The antibody covers a mostly loop-built surface of a urease-associated protein: a cysteine-bearing loop near the N terminus, a short helix with the turn that follows it, and a long loop near the C terminus.

Target: MLELRPNCECCDKDLAPDAPDAMICTFECTFCAACVETVLGGVCPNCGGDFSRRPVRPAAMLRKYPASTRRVLKAEGCGPARKVA

Starting Fv: VH: EVQLQESGPSLVKPSQTLSLTCSVTGDSKDVPFWSWIRKFPGNKLEYMGYIRPKGSALYHPSLKSRISITRDTSKNQYYLQLNSVTTEDTATYYCASGNGQVWGAGTTVTVSS VL: DIVLTQSPATLSVTPGDSVSLSCRASQSVIRFLHWYQQKSHESPRLLIKYASTLVSGIPSRFSGSGSGTDFTLSINSVETEDFGMYFCQQNAQMLLTFGGGTKLEIK

Co-folded model of the target and the binder:
Amino acid sequence: MLELRPNCECCDKDLAPDAPDAMICTFECTFCAACVETVLGGVCPNCGGDFSRRPVRPAAMLRKYPASTRRVLKAEGCGPARKVA
Amino acid sequence: EVQLQESGPSLVKPSQTLSLTCSVTGDSKDVPFWSWIRKFPGNKLEYMGYIRPKGSALYHPSLKSRISITRDTSKNQYYLQLNSVTTEDTATYYCASGNGQVWGAGTTVTVSS
Amino acid sequence: DIVLTQSPATLSVTPGDSVSLSCRASQSVIRFLHWYQQKSHESPRLLIKYASTLVSGIPSRFSGSGSGTDFTLSINSVETEDFGMYFCQQNAQMLLTFGGGTKLEIK
């Protein structure tokens, strides 16, 4: 099930479940459109993939399947490069 | 569109604290962070750090012991403090949106006794 | 820190010449390399983002190329308004760094 994460991992902007500027990668890492464009250059720093606009979950479905409250923030700053051995 | 303007003293004595203000006007709602950058005599640019709109800041490690970036959201202003300045801190100081999408006009600060 | 080395330090040309400015990174920045122009008494202006993407409103005589560690800004048929300082910048790592700049001046 798609996890609706509460914030941009780069700038910590709140991204409500219906935020029009929430962007996700294939692994659902979540960023705002401004950071995707100006910081990440369209490349996910966690997986290296691209981004799509996060779909909105209808209100009735949010009551049944609530959004995530787990915040993730890149505390040491956000950059496009990710190197995992 | 967003506009930025730096303000503060043009002359600071060694060992004092340099304090600058960045005043932001226009549509700043979706700017992800605000940066401070300086240009030394000889045209070398140095990225000093940034602040996120929610208030967390990150600093260049070489400055971390003496730099502070803060904000006042009610005034839409962002502040740079640099403690214990020396003549090597003489530079033109800029604030900028994001990584440098929009820059302020810059303010020249001379550190001299 | 990622060190960006720009060359040449000064480039003297006649209007109408075509030129190339070099930026080399101490480690790969992939394509996270940007070019700025700064004329006398002005703030820096972003020309090229992500190695090769021309910023809206910038003349098409400017272009960028490269990836990894070697990057080039090219100006086809330099105009008198193009004289000034040119800086590269990387944002591949949190500590954003700038090159030392290339001064483009009239011969």

Numbering runs sequentially along each chain, and antibody residues carry VH or VL to distinguish them from the target's. All structures and effects on binding here are computed, not measured. Each variant is compared with its parent, the best design up to that point, beginning with the starting Fv.

## VH F33W

VH F33W is predicted to bind worse. In the parent, this CDR-H1 phenylalanine rests against target V39, at the end of the helix. Tryptophan keeps the aromatic character, but the variant has no reliable pose, so I can only infer that the larger ring fits poorly.

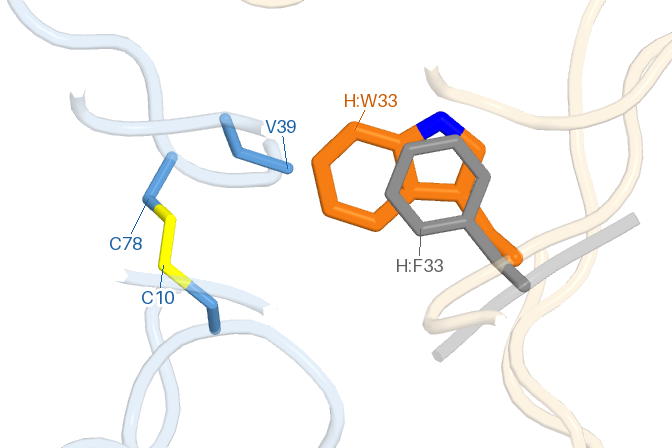
VH F33W near target C10, V39 and C78, with the old side chain gray, the new one orange and target residues blue. These views use one predicted model apiece and draw its polar contacts as dashes; only those that persist from model to model count as bonds in the text.

## VH R52K and VL A92T

Combining VH R52K with VL A92T makes the modelled interaction much weaker. The CDR-H2 arginine bridges two target loops, hydrogen-bonding to the backbone of C10 and K74 while lying against C11 and L73. Lysine keeps the charge but lacks the branched guanidinium suited to that job. VL A92, in CDR-L3, only grazes target G79, P80 and A81, and threonine might crowd them. The variant's placement is uncertain, and either mutation could be responsible.

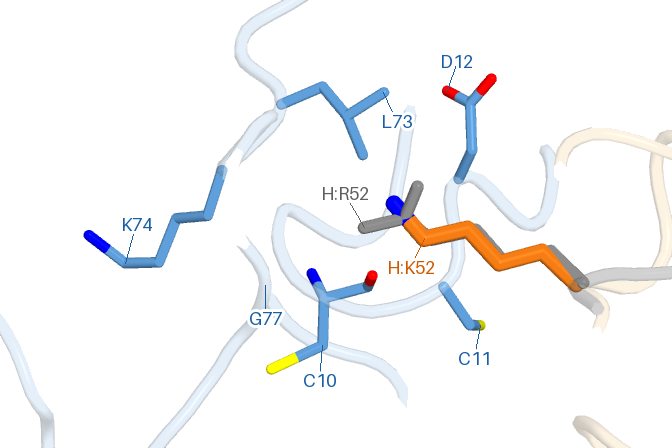
VH R52K, superposed on the parent's pose, with target C10, C11, L73 and K74.

## VL R31L

With VL R31L, predicted affinity is lower. The CDR-L1 arginine donates a hydrogen bond to the backbone of target G41, just past the helix. A leucine side chain cannot do this, which plausibly explains the loss, though no dependable pose emerges to confirm it.

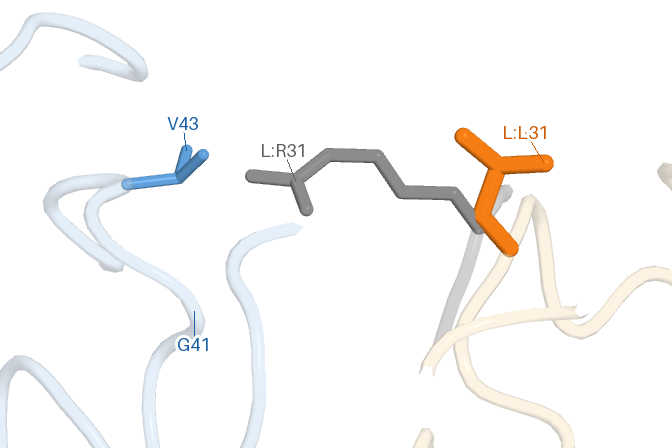
VL R31L beside target G41 and V43.

## VL F32W

VL F32W is a poorer predicted binder. The parent's CDR-L1 phenylalanine sits on target V43 and P80, a nonpolar patch that suits a flat ring. The tryptophan variant cannot be placed with confidence; perhaps the indole is too broad for the space.

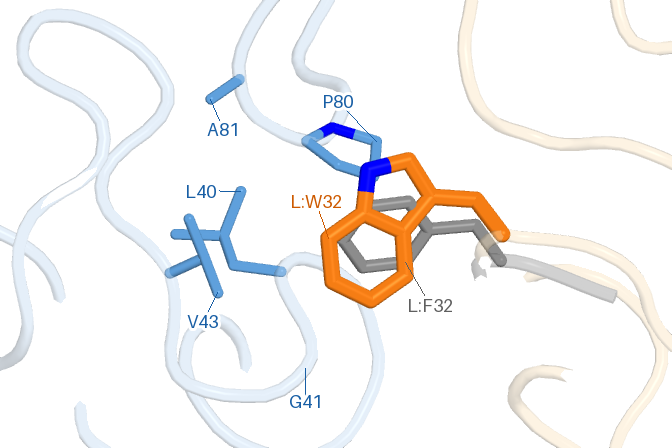
VL F32W with target G41, V43 and P80.

## VH L58N and VL N91Q

The modelled interaction gets stronger with VH L58N and VL N91Q together. In CDR-H2, leucine simply leans on target E76, whereas asparagine keeps that contact and adds a hydrogen bond to the A75 backbone. In CDR-L3, asparagine bonds to the backbone of target V39, while the longer glutamine reaches the backbone of both T38 and V39 and also nestles against V39. Amides are natural partners for exposed main chain, but the gain cannot be divided between the two. This variant becomes the parent.

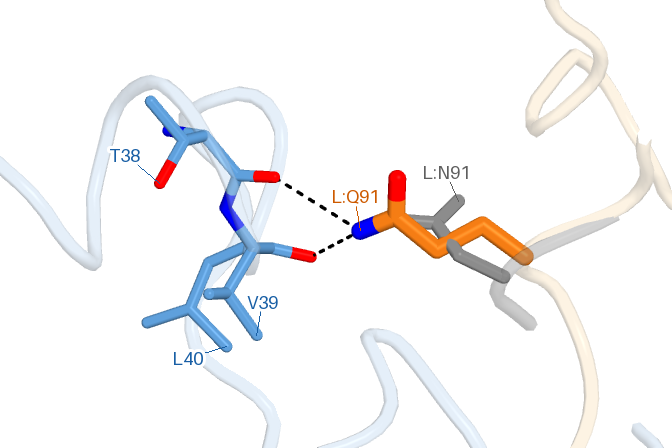
VL N91Q with target T38, V39 and L40.

## VL F32L

VL F32L is predicted to bind far more weakly. In this parent the ring lies against target P80, and with leucine there is no trustworthy pose. Since both a larger aromatic and a smaller aliphatic side chain fare worse, the site probably favors phenylalanine's particular size and flatness.

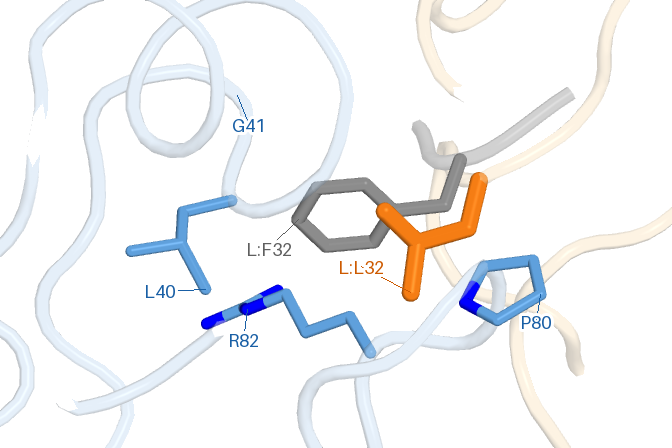
VL F32L with target L40, G41, P80 and R82.

## VH D30G

Predicted affinity is much lower for VH D30G. The CDR-H1 aspartate forms a salt bridge with target K13. Glycine removes that pairing, but it also removes the whole side chain and frees the backbone, which may loosen the loop. Without a well-defined pose, these effects cannot be separated.

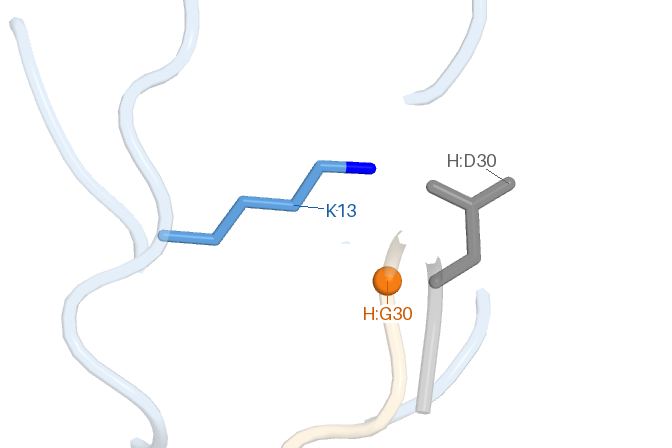
VH D30G, superposed on the parent's pose, beside target K13.

## VH N58L and VH Q101I

VH N58L with VH Q101I leaves predicted binding about the same. The restored leucine still touches target E76 but gives up the bond to A75. In CDR-H3, isoleucine meets target T38, where the parent's glutamine has no consistent contact, while nearby VH N99 loses its bond to the T38 backbone. New packing may offset the lost bonds, or none of these contacts may matter much. The parent is retained.

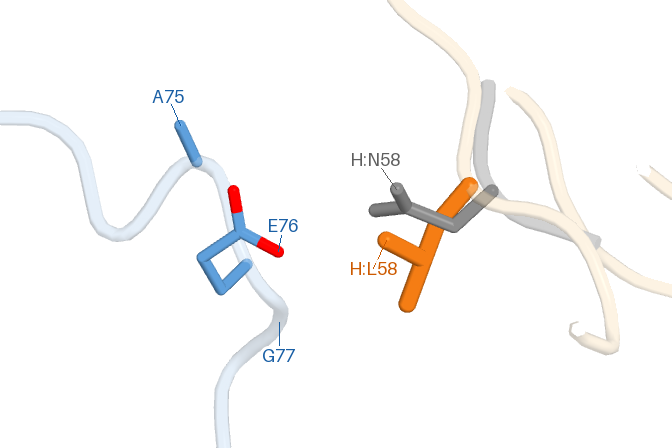
VH N58L beside target A75, E76 and G77.

## VH N58K

On its own, VH N58K is a much poorer predicted binder. A lysine next to target E76 looks attractive on charge alone, yet the variant finds no convincing pose. Asparagine and leucine both fit against E76, so the likelier problem is lysine's length or charge, more than the missing bond to A75.

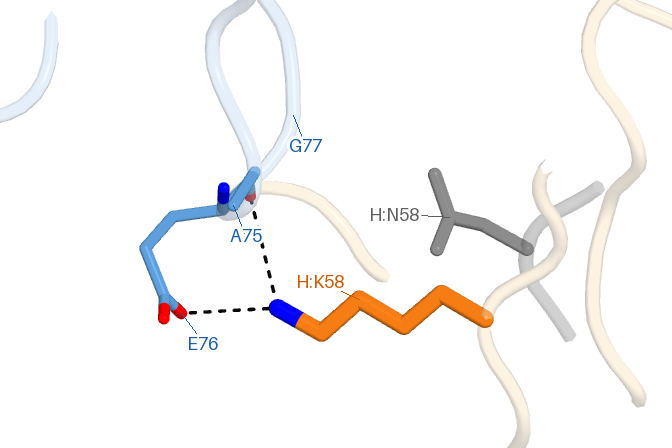
VH N58K beside target A75, E76 and G77.

## VH Y50K and VH N58R

The pair VH Y50K and VH N58R is predicted to bind far worse. The CDR-H2 tyrosine hydrogen-bonds to the backbone of target G77, next to the asparagine's contacts with A75 and E76. Both give way to long, positive side chains, and the pose becomes unreliable. This echoes the lysine result at VH 58, although neither mutation is tested alone.

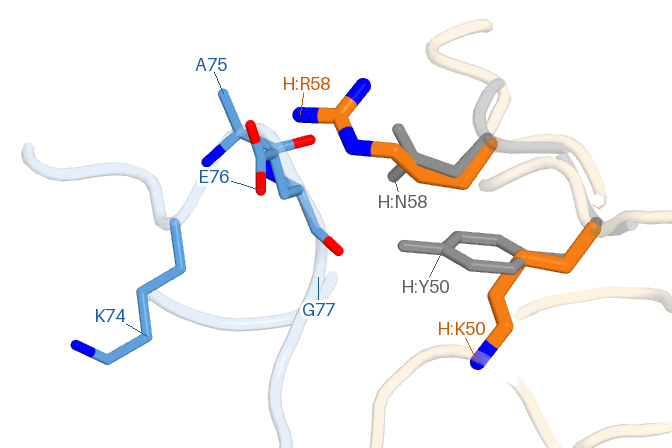
VH Y50K and VH N58R, superposed on the parent's pose, with target K74, A75, E76 and G77.

## VH Y50F

VH Y50F is predicted to bind more tightly. Removing the hydroxyl costs the bond to target G77, and VH N58 also loses its bond to A75, but the ring now packs against E76 and G77. Glycine leaves its backbone open to an aromatic face, and that close fit appears to be worth more than the lost bonds. The mutation is carried forward.

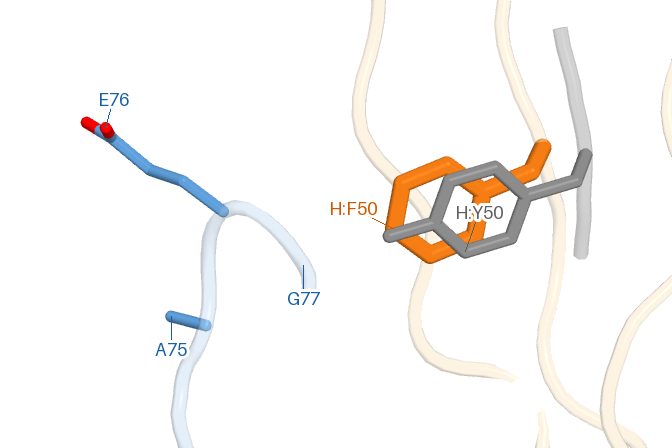
VH Y50F with target A75, E76 and G77.

## VL Y50I

Predicted affinity is essentially unchanged by VL Y50I. This CDR-L2 tyrosine bonds to the backbone of target E37 and lies against G41, whereas isoleucine makes no lasting contact. Those interactions apparently contribute little. With nothing gained, the parent keeps its tyrosine.

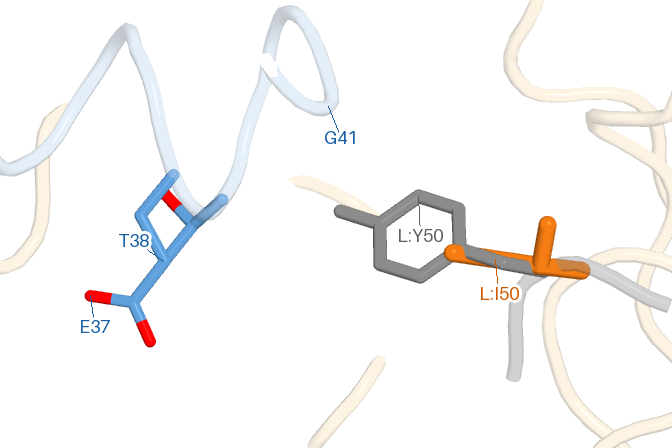
VL Y50I near target E37, T38 and G41.

## VH P32W

The modelled interaction gets much weaker with VH P32W. The CDR-H1 proline tucks against target C11, C35 and V39, where the N-terminal loop meets the helix. Tryptophan is probably too bulky here and also gives up proline's restraint on the backbone, though the variant's pose is too uncertain to show either effect.

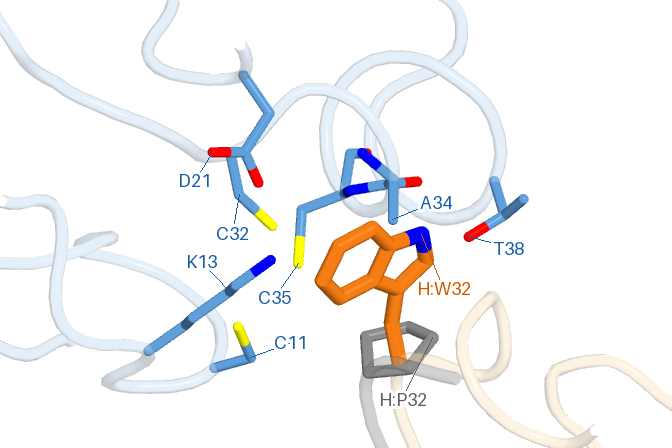
VH P32W, superposed on the parent's pose, with target C11, A34, C35 and T38.

## VH K54H

VH K54H also yields a far poorer predicted binder. The CDR-H2 lysine runs along target D12 and forms a salt bridge with D14, despite the like charge of R71 nearby. Histidine is shorter and mostly neutral, so it likely cannot sustain that pairing. Its own contacts remain unresolved.

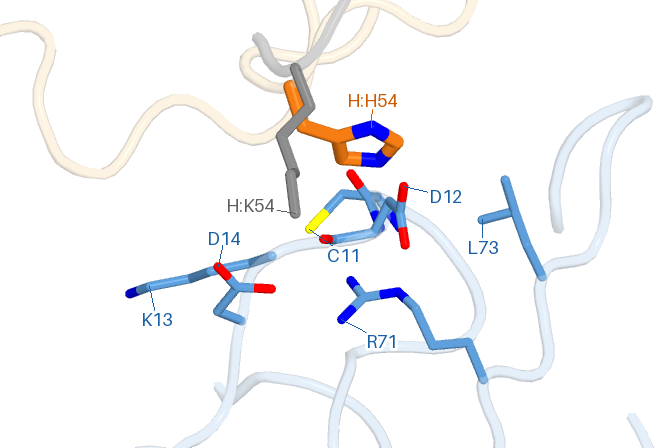
VH K54H, superposed on the parent's pose, with target D12, D14 and R71.

## VH D30V

With VH D30V, predicted affinity is higher. The salt bridge to target K13 disappears, and valine only brushes A34. Elsewhere, VH F33 gains packing against target C10 and C11, while VL Y50 loses its bond to E37. Valine's own contact hardly explains the gain; its branched side chain may settle CDR-H1 in a better position. The earlier glycine result therefore more likely reflects a loosened loop than a missing charge. This mutation is kept.

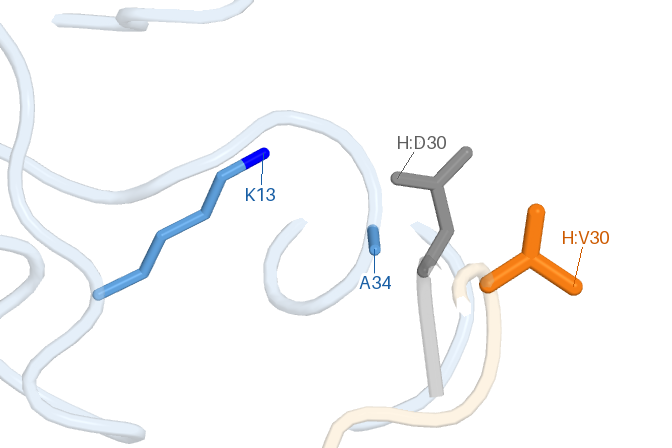
VH D30V with target K13 and A34.

## What the target favors

The best design carries VH D30V, VH Y50F, VH L58N and VL N91Q. It is predicted to bind far better than the starting Fv, with moderate confidence in the modelled interface.

Final Fv: VH: EVQLQESGPSLVKPSQTLSLTCSVTGDSKVVPFWSWIRKFPGNKLEYMGFIRPKGSANYHPSLKSRISITRDTSKNQYYLQLNSVTTEDTATYYCASGNGQVWGAGTTVTVSS VL: DIVLTQSPATLSVTPGDSVSLSCRASQSVIRFLHWYQQKSHESPRLLIKYASTLVSGIPSRFSGSGSGTDFTLSINSVETEDFGMYFCQQQAQMLLTFGGGTKLEIK

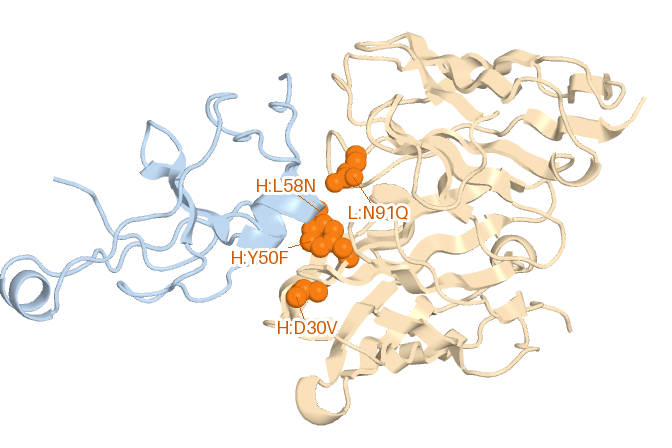
The final complex, with the target pale blue, the antibody pale orange and the side chains that differ from the start as orange spheres.

The predictions favor closely sized nonpolar side chains: VH P32 against target C11 and C35, VH F33 against C10, C11 and V39, VH F50 against E76 and G77, and VL F32 against G41, V43 and P80. Valine suits VH 30, where the salt bridge is dispensable.

Polar contacts go mostly to the target's backbone. VH R52 spans C10 and K74, VL Q91 reaches T38 and V39, and VH N58 now bonds to E76, although none of these is tested in a way that isolates its contribution. The charge pairing worth keeping is VH K54 with target D14. VL 50 and VH 101 look more permissive.

The predictions disfavor tryptophan at VH 32, VH 33 or VL 32, leucine at VL 31 or VL 32, glycine at VH 30, histidine at VH 54, and long, positive side chains at VH 58, however inviting target E76 appears.